The site on ribosomal RNA large subunit methyltransferase H from Caldicellulosiruptor saccharolyticus posed a problem of mixed chemistry. Its helices and loops placed aromatic and aliphatic side chains beside acidic and basic ones, so a binder had to cover greasy surface without leaving charges stranded from water.

Target sequence: MIKVICVGTIKERYFKEAAEEYKKRLSRWTKIEEIEIKEEDENKYRNVEMLLKKEAEKILKHIKEGQYVVVFDINGTQLSSEEFAELLDRKVSKGEEIVFVIGGSNGLADAIKKRANLLISFSKLTFPHQLFRILVYEQIYRGFTIIKGIKYHK

The starting binder was a nanobody (VHH) of 118 residues: QVQLVESGGGLVQPGGSLRLSCAASGFTFSGYYTTWVRQAPGKGPEWIAVILFAGLVIRTDSTKGRFTISRDNAKNTLYLQMTSLKPEDTALYYCAKPDLFPKESDYRGPGTQVTVSS

A model of the two together, with the target as the first chain:
């Protein structure tokens, strides 16, 4: 089972449709659940650290002890598509639960990074946060095509 | 060596059309998502469209359906078909190969200039 916890709401129809399509495709191979956490209002907080702490409290409510937590962090481990597919295969084929956490506009609190079992590095290219979420689904989908031996990745 | 080279830009009148091309080499083109980005004078980069690994297309609202991204995997080429061009579409247009989980660097091309003026 795969759980994706996202901070923030997809507002644009085309991003929503893309996310739903990936969840539909993935559901044929694994149970997938998406949880959206409302992004905290920057105007209500004096500093980003307090804002992130509130978001982290909400995120942690959806994470159980024993779940394997993957967080996207610029300083994380660099993986290849094949290495990422191997991670997915190891967890899903054993019936284990894997949880991906995607932060909002302000990133993620240290508490979430400390809870993570794995921090994965990602591209520094500038693109909209909502597109980043879709690209995470894209990479999960790509990982399953590699696992299933589909001749997509050459 | 990963390489991306854009072409097809130029001067065009408002309401006109252009087709941009991005020739890719040095990687398995069909195995990655690719995107078009533009940068207008004095502004930051603006993401326009991406074609995902699964063939799904996502476009920004700012083009309001006037731009269509496509690719030809046999030719390793990404396209941006632009129609109903407006002066605000004037920008340097470039393609990019971002990699969400990089063991390699992200790559972009040098870009092609599109100028929409009467």
């Amino acid at each position: 089972m795969i759980k994706v916890i996202c901070v923030g709401t997809i507002k644009e129809r085309y991003f929503k449709e893309a996310a739903e399509e990936y969840k539909k495709r993935l559901s044929r191979w694994t149970k997938i659940e998406e949880i959206e956490i409302k992004e905290e209002d920057e105007n209500k907080y004096r500093n980003v650290e307090m804002l992130l702490k509130k978001e982290a409290e909400k995120i942690l409510k959806h994470i159980k002890e024993g779940q394997y937590v993957v967080v996207f962090d610029i300083n994380g481990t660099q993986l290849s598509s094949e290495e990422f597919a191997e991670l997915l295969d190891r967890k899903v084929s054993k019936g284990e639960e894997i949880v991906f956490v995607i932060g909002g506009s302000n990133g993620l609190a240290d508490a979430i990074k400390k809870r993570a079992n794995l921090l994965i590095s990602f591209s520094k290219l500038t693109f909209p946060h909502q597109l980043f979420r879709i690209l995470v689904y894209e990479q999960i989908y790509r990982g399953f095509t590699i696992i299933k031996g589909i001749k997509y990745h050459k | 060596q990963v390489q991306l080279v854009e072409s097809g830009g130029g001067l065009v009148q408002p309401g006109g059309s252009l087709r941009l091309s991005c020739a890719a080499s040095g990687f398995t083109f069909s195995g990655y998502y690719t995107t078009w980005v533009r940068q207008a004078p004095g502004k930051g980069p603006e993401w326009i469209a991406v074609i995902l690994f699964a063939g799904l297309v996502i476009r920004t609202d700012s083009t309001k359906g006037r731009f269509t991204i496509s690719r030809d995997n046999a030719k390793n080429t990404l396209y941006l078909q632009m129609t109903s061009l407006k002066p605000e579409d004037t920008a340097l247009y470039y393609c990019a190969k971002p990699d969400l989980f990089p063991k390699e660097s992200d790559y972009r091309g040098p870009g092609t200039q599109v100028t929409v003026s009467s």

All structures were computed and all statements about binding were inferred from them, with nothing measured. Residues were numbered sequentially along each chain, without an antibody scheme.

## Mutant 1: P98F

The binder with P98F in CDR3 was predicted to outbind the starting design. Pro98 had rested against target Leu125, whereas Phe98 also reached Phe127 and Leu135. The larger ring probably covered a hydrophobic patch that proline could not span. Binder Tyr33 and Ala54 also gained contacts with target Glu138. P98F was carried forward.

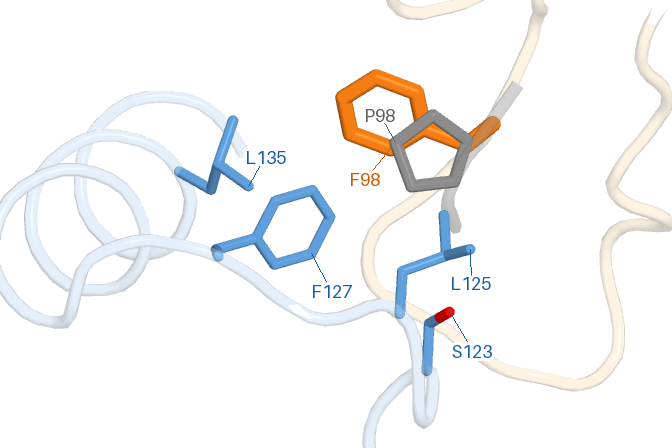
P98F, with the old side chain in gray, the new one in orange, and target Ser123, Leu125, Phe127 and Leu135 in blue. Dashes in these pictures mark polar contacts in a single prediction; a bond that most other predictions lack is treated as absent in the text.

## Mutant 2: F53R, A54S, F101L

My guess from the prediction was that F53R and A54S in CDR2, with F101L in CDR3, weakened binding. Arg53 lost the hold that Phe53 had on target Glu138 and Tyr152, and brought a positive charge near Arg142. Ser54 hydrogen-bonded to target Tyr22, while Leu101 covered less surface than Phe101. Charge repulsion was a plausible cause, though no replacement was isolated. The mutant was dropped.

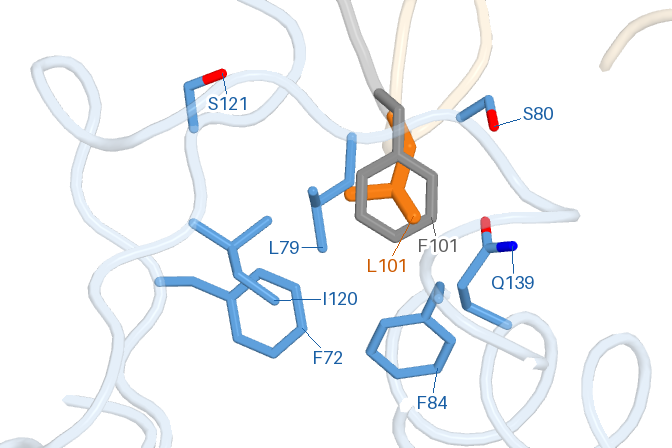
F101L near target Leu79, Phe84, Ile120 and Gln139.

## Mutant 3: A54S, I58V, F101L

With A54S and I58V engineered into CDR2 and F101L into CDR3, the target was predicted to find the binder a tighter partner. Ser54 kept alanine's packing against target Tyr22 and added a hydrogen bond to it. Val58 retained target Phe15 but gave up Ala18 and Ile134. Leu101 retained target Phe84 and Gln139 but released Leu79, Ser81 and Ile120. The new bond or an easier fit may have outweighed the lost packing. All three replacements were kept.

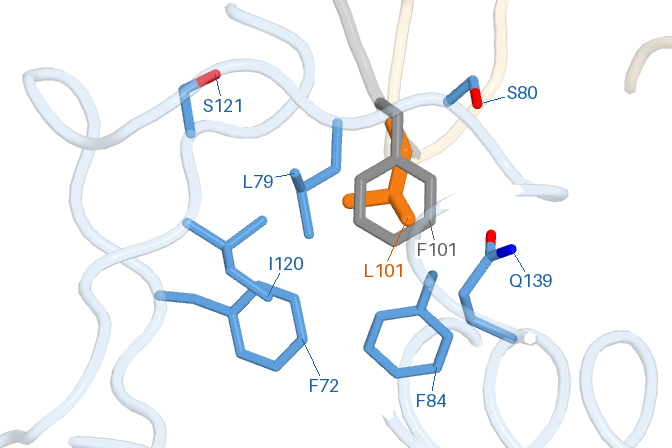
F101L with target Phe72, Phe84, Ile120 and Gln139.

## Mutant 4: P102N

Given P102N in CDR3, the mutant was expected to roughly equal the best design so far in binding. Pro102 had lain against target Phe122 and Ser123, with a backbone hydrogen bond to Gln78. Asn102 only grazed the target, but binder Leu101 gained a backbone hydrogen bond with target Leu79, which may have compensated. Proline stayed.

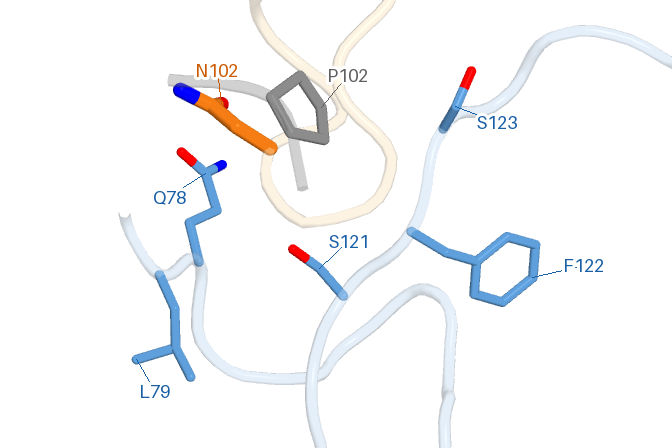
P102N beside target Gln78, Phe122 and Ser123.

## Mutant 5: F53R

The binder with F53R alone was predicted to underperform the best design so far. In CDR2, Phe53 had packed against target Glu138, Arg142 and Tyr152. Arg53 formed a salt bridge with target Glu138, but lost the backbone hydrogen bond to it and sat near the positive Arg142. A neutral ring apparently suited this pair of opposite charges better than a side chain that attracted one and repelled the other. Phe53 stayed.

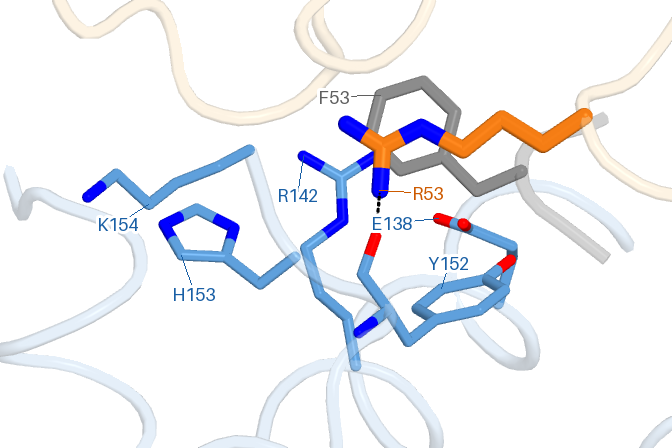
F53R with target Glu138, Arg142 and Tyr152.

## Mutant 6: Y33I, F53R, L56I

My reading of the model was that Y33I in CDR1, with F53R and L56I in CDR2, left binding about unchanged. Ile33 lost tyrosine's hydrogen bond to target Glu138 and its contact with Leu135. Arg53 again met both charges. Ile56 kept leucine's contacts with target Glu21 and Tyr22 and added Ala18 and Arg25, perhaps offsetting the losses. None was adopted.

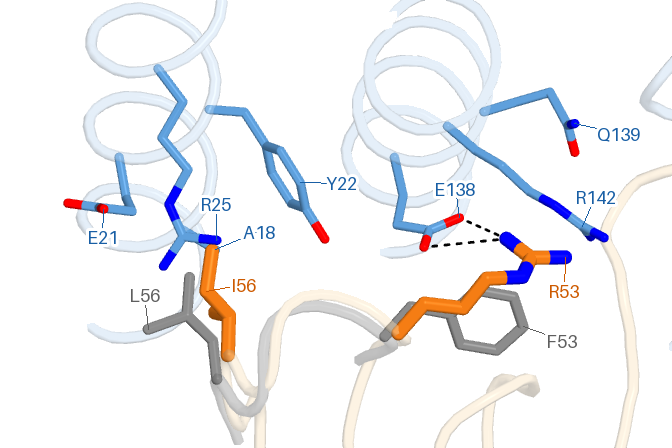
F53R and L56I with target Ala18, Tyr22, Arg25, Glu138 and Arg142.

## Mutant 7: V57W

With V57W built into CDR2, the target was predicted to find the binder a far looser partner. Val57 had only brushed target Tyr14, and Trp57 made no lasting contact. The contacts did not explain so large a loss, although the bulky indole might have disturbed the loop's shape. Valine was retained.

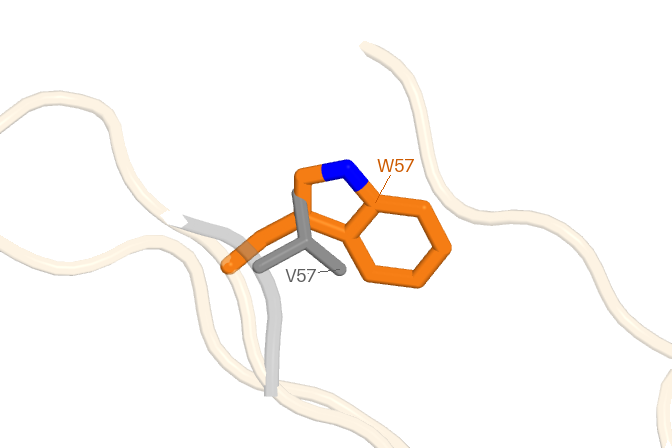
V57W, with no target residue near enough to be drawn.

## Mutant 8: L52E, R59W, K103T

Given L52E and R59W in CDR2 and K103T in CDR3, binding was expected to fall far short of the best design so far. Leu52 had packed against target Tyr22 and Glu138, Arg59 had hydrogen-bonded to target Tyr14, and Lys103 had lacked a steady partner. The mutant could not be placed reliably, so its contacts were unknown. An acid near target Glu138 was one possible liability. The set was discarded.

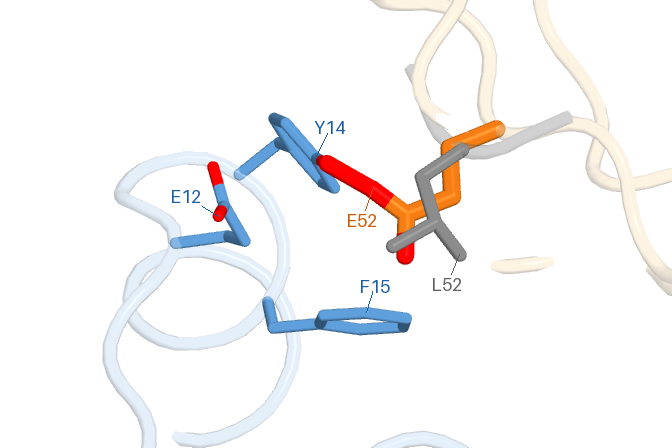
L52E, with the old binder laid onto the new pose, near target Glu12, Tyr14 and Phe15.

## Mutant 9: V50Y, R59W, L100F

The binder with V50Y and R59W in CDR2 and L100F in CDR3 was predicted to underperform the best design so far by a wide margin. Val50 had skimmed target Leu131, while Leu100 had nestled among target Phe72, Phe122, Phe132, Leu135, Val136 and Gln139. Again no trustworthy pose emerged. Larger rings may have crowded the interface, but R59W, shared with the previous mutant, was also suspect. Nothing was kept.

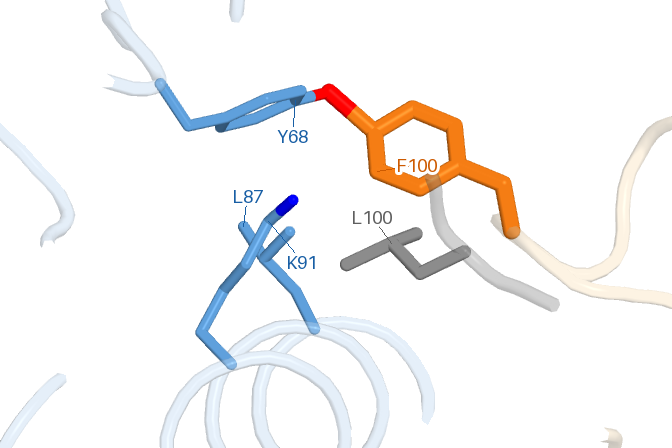
L100F, with the old binder laid onto the new pose, near target Tyr68, Leu87 and Lys91.

## Mutant 10: F53R, L56I, P102N

My guess from the prediction was that F53R, L56I and P102N together left binding much as it was. Arg53 paired with target Glu138 close to Arg142, Ile56 reproduced leucine's contacts, and Asn102 lost those of proline. New backbone hydrogen bonds from binder Ser30 and Gly31 to target Lys154 may have made up the difference. The best design so far stood.

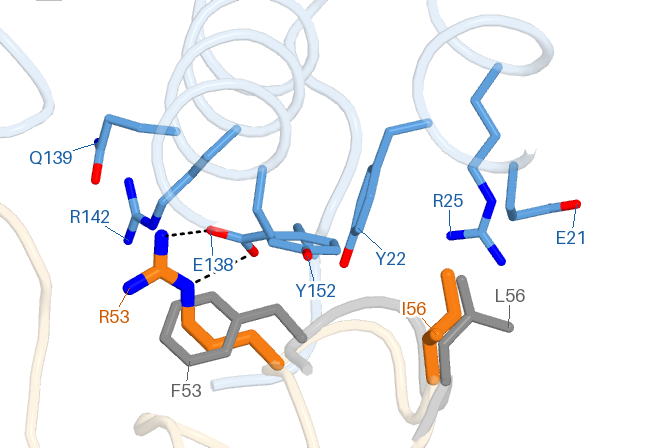
F53R and L56I with target Glu21, Tyr22, Glu138 and Arg142.

## Mutant 11: Y33I, F53R, P102N

With Y33I, F53R and P102N introduced, one in each CDR, the target was predicted to find the binder an essentially unchanged partner. Ile33 held target Leu135 but let go of Glu138. Arg53 bridged to target Glu138 and hydrogen-bonded to Gln139, still near Arg142. Asn102 bonded to target Gln78 without proline's packing. The polar gains seemed to balance the losses, and the mutant was set aside.

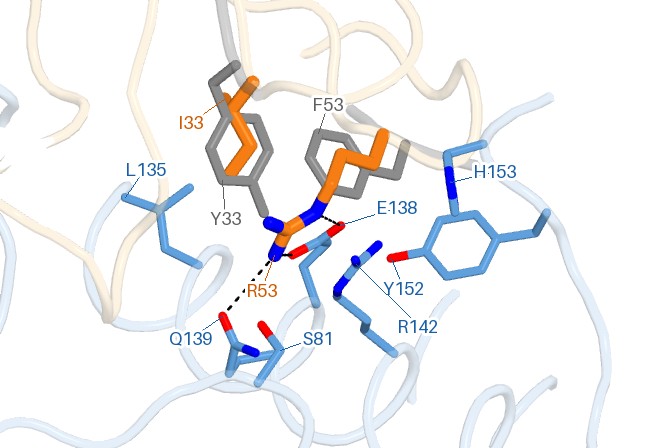
F53R and Y33I with target Leu135, Glu138, Gln139 and Arg142.

## Mutant 12: G55D, L56I, P102D

Given G55D and L56I in CDR2 and P102D in CDR3, the mutant was expected to surpass the best design so far in binding. Asp55, like glycine, had no steady target contact. Ile56 added target Ala18 to Glu21 and Tyr22, so its branching may have suited that helix. Asp102 hydrogen-bonded to target Gln78 but gave up proline's packing against Phe122 and Ser123. No single replacement could be credited, and all three were carried forward.

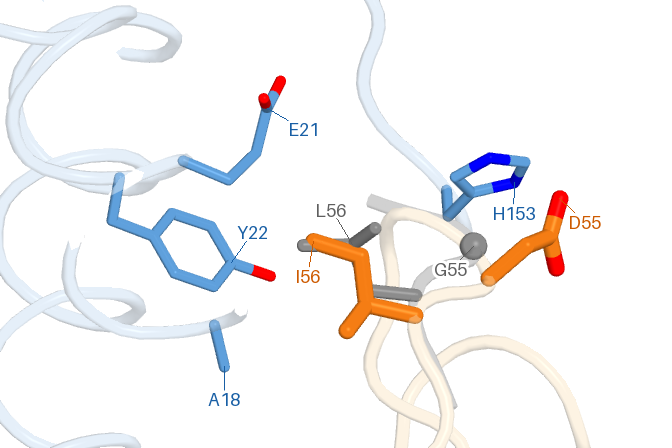
L56I and G55D with target Ala18, Glu21, Tyr22 and His153.

## Mutant 13: S30Y, R59M, F98M

The binder with S30Y in CDR1, R59M in CDR2 and F98M in CDR3 was predicted to bind far more weakly than the best design so far. Tyr30 moved serine's hydrogen bond from the backbone of target Lys154 to that of Tyr152. Met59 lost arginine's bond to target Tyr14. Met98 kept target Leu125 and gained Phe127, but lost Ser123, Thr126 and Leu135. Removing either a hydrogen-bond donor or a rigid ring could have been costly. The set was rejected.

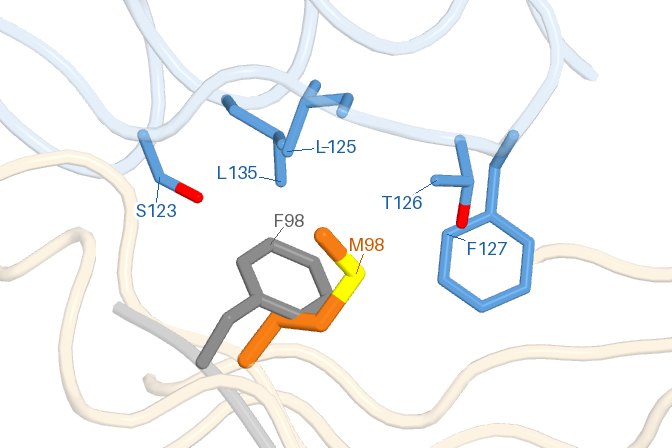
F98M with target Leu125, Thr126, Phe127 and Leu135.

## Mutant 14: F53R, D55G, K103P

My reading of the model was that F53R and D55G in CDR2, with K103P in CDR3, left binding about the same. Arg53 traded a backbone bond to target Glu138 for a salt bridge, again near Arg142. Binder position 55 stayed out of contact. Lys103 had bonded to the backbone of target Ile74 and lain along Ser121 and Ser123, whereas Pro103 met target Gln78 and Phe122. The exchanges appeared to cancel, and none was kept.

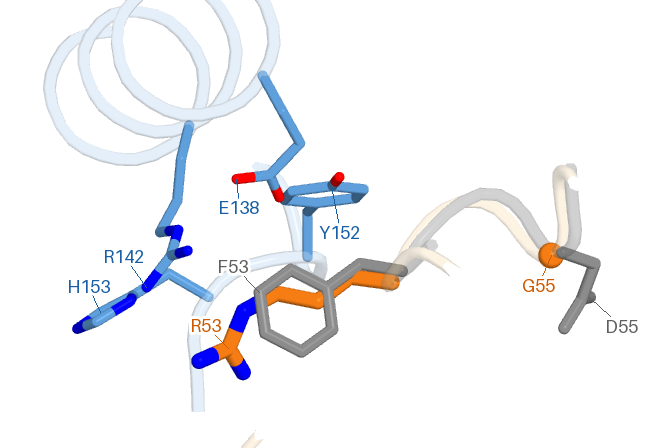
F53R and D55G with target Glu138, Arg142, Tyr152 and His153.

## Mutant 15: Y33I, F53R, K103P

With Y33I, F53R and K103P engineered in, the target was predicted to find the binder a looser partner. Ile33 kept only target Leu135, Arg53 again faced both charges, and Pro103 touched target Phe122 and Ser123 without lysine's bond to Ile74. Hydrogen bonds to target Glu138 from binder positions 33, 53 and 54 disappeared, and the new salt bridge probably did not repay them. The mutant was dropped.

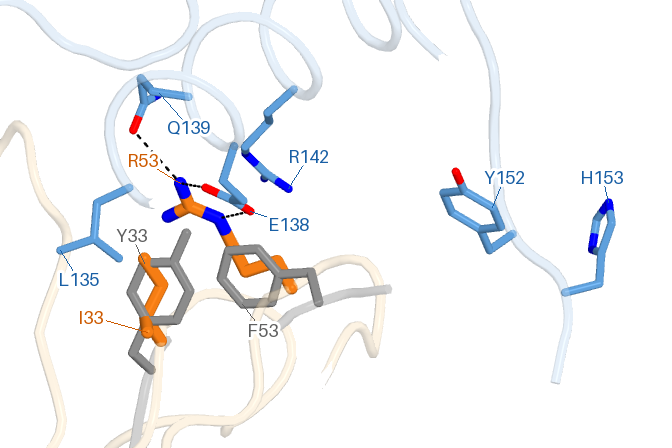
F53R and Y33I beside target Leu135, Glu138, Arg142 and Tyr152.

## Mutant 16: S30R, D55G, L100V

Given S30R in CDR1, D55G in CDR2 and L100V in CDR3, binding was expected to fall far below that of the best design so far. Arg30 replaced serine's hydrogen bond to target Lys154 with a close approach of like charges. Gly55 made no steady contact. Val100 preserved the backbone bond with target Ser123 but no longer reached Phe132 or Val136. Repulsion and an underfilled pocket were both plausible causes. Nothing was adopted.

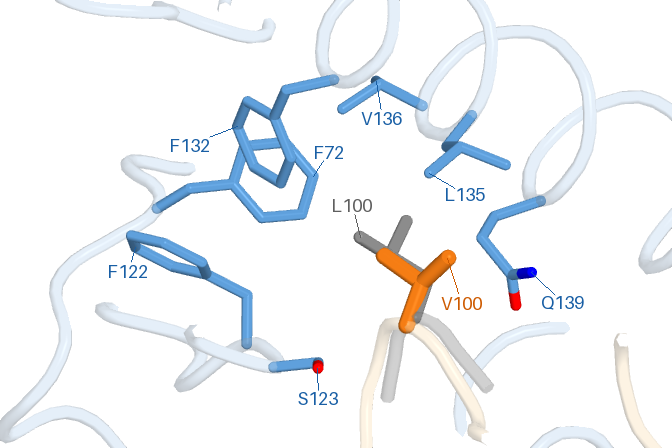
L100V with target Ser123, Phe132, Leu135, Val136 and Gln139.

## Mutant 17: G31D, F53R, V57I

My guess from the prediction was that G31D in CDR1, with F53R and V57I in CDR2, weakened binding. Asp31 scarcely reached target Arg142, adding little over glycine, and Ile57 lost valine's faint touch on target Tyr14. Arg53 bonded to target Glu138 and Gln139, but lost Tyr152 and sat near Arg142. The result resembled that of F53R alone, though the other replacements may have contributed. None was kept.

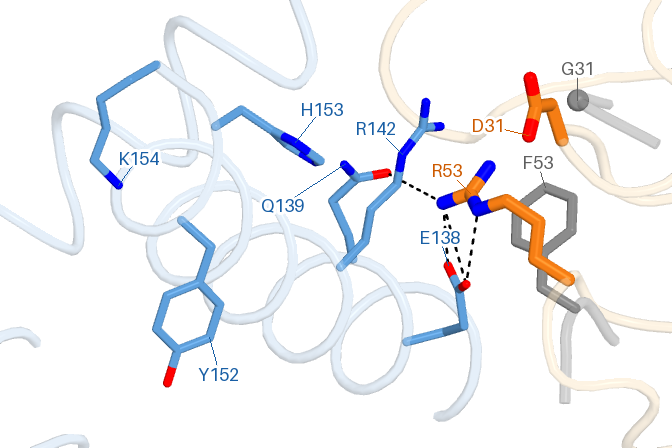
F53R and G31D with target Glu138, Gln139, Arg142 and Tyr152.

## The resulting design

Mutant 12 was the best overall, carrying A54S, G55D, L56I, I58V, P98F, F101L and P102D. It was predicted to bind far better than the starting design, with moderate confidence in the modelled interface.

Final sequence: QVQLVESGGGLVQPGGSLRLSCAASGFTFSGYYTTWVRQAPGKGPEWIAVILFSDIVVRTDSTKGRFTISRDNAKNTLYLQMTSLKPEDTALYYCAKFDLLDKESDYRGPGTQVTVSS

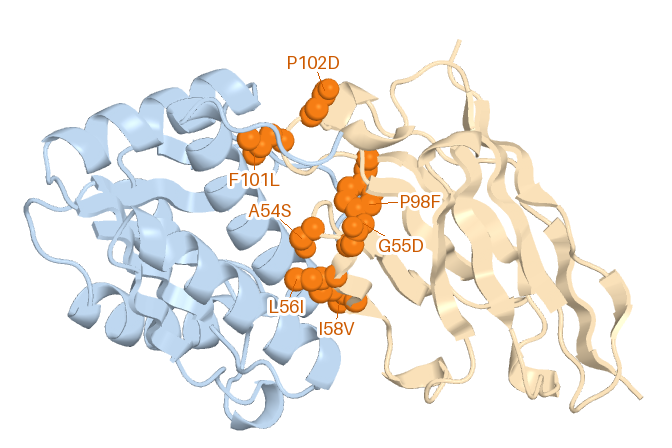
The whole final complex, with the target in pale blue, the binder in pale orange and the side chains that differ from the start as orange spheres.

## What the predictions favored

The predictions favored a hydrophobic CDR3 fitted to the target's nonpolar surface. Binder Phe98, the only replacement to improve the design on its own, laid a ring across target Leu125 and Leu135. Binder Leu100 reached target Phe132 and Val136 while its backbone paired with Ser123. Nearby, binder Leu101 sufficed against target Phe84, and framework Trp47 covered target Phe15, Pro128 and Leu131.

Around target Glu138 and Arg142, the models favored neutral binder residues that packed and hydrogen-bonded: Tyr33, Phe53 and Ser54. Along the target helix bearing Tyr14 and Tyr22, the best design used aliphatic side chains at binder positions 52, 56 and 58, and a hydrogen-bonding arginine at 59. Binder position 102 tolerated small polar residues.

The predictions argued most directly against tryptophan at binder position 57 and arginine at 53, which never featured in an improvement despite its frequent salt bridge. They also cautioned against a larger or smaller residue at 100, replacing Arg59 or Phe98, an acid at 52 and a positive charge at 30, although those losses all came from mutants with several replacements.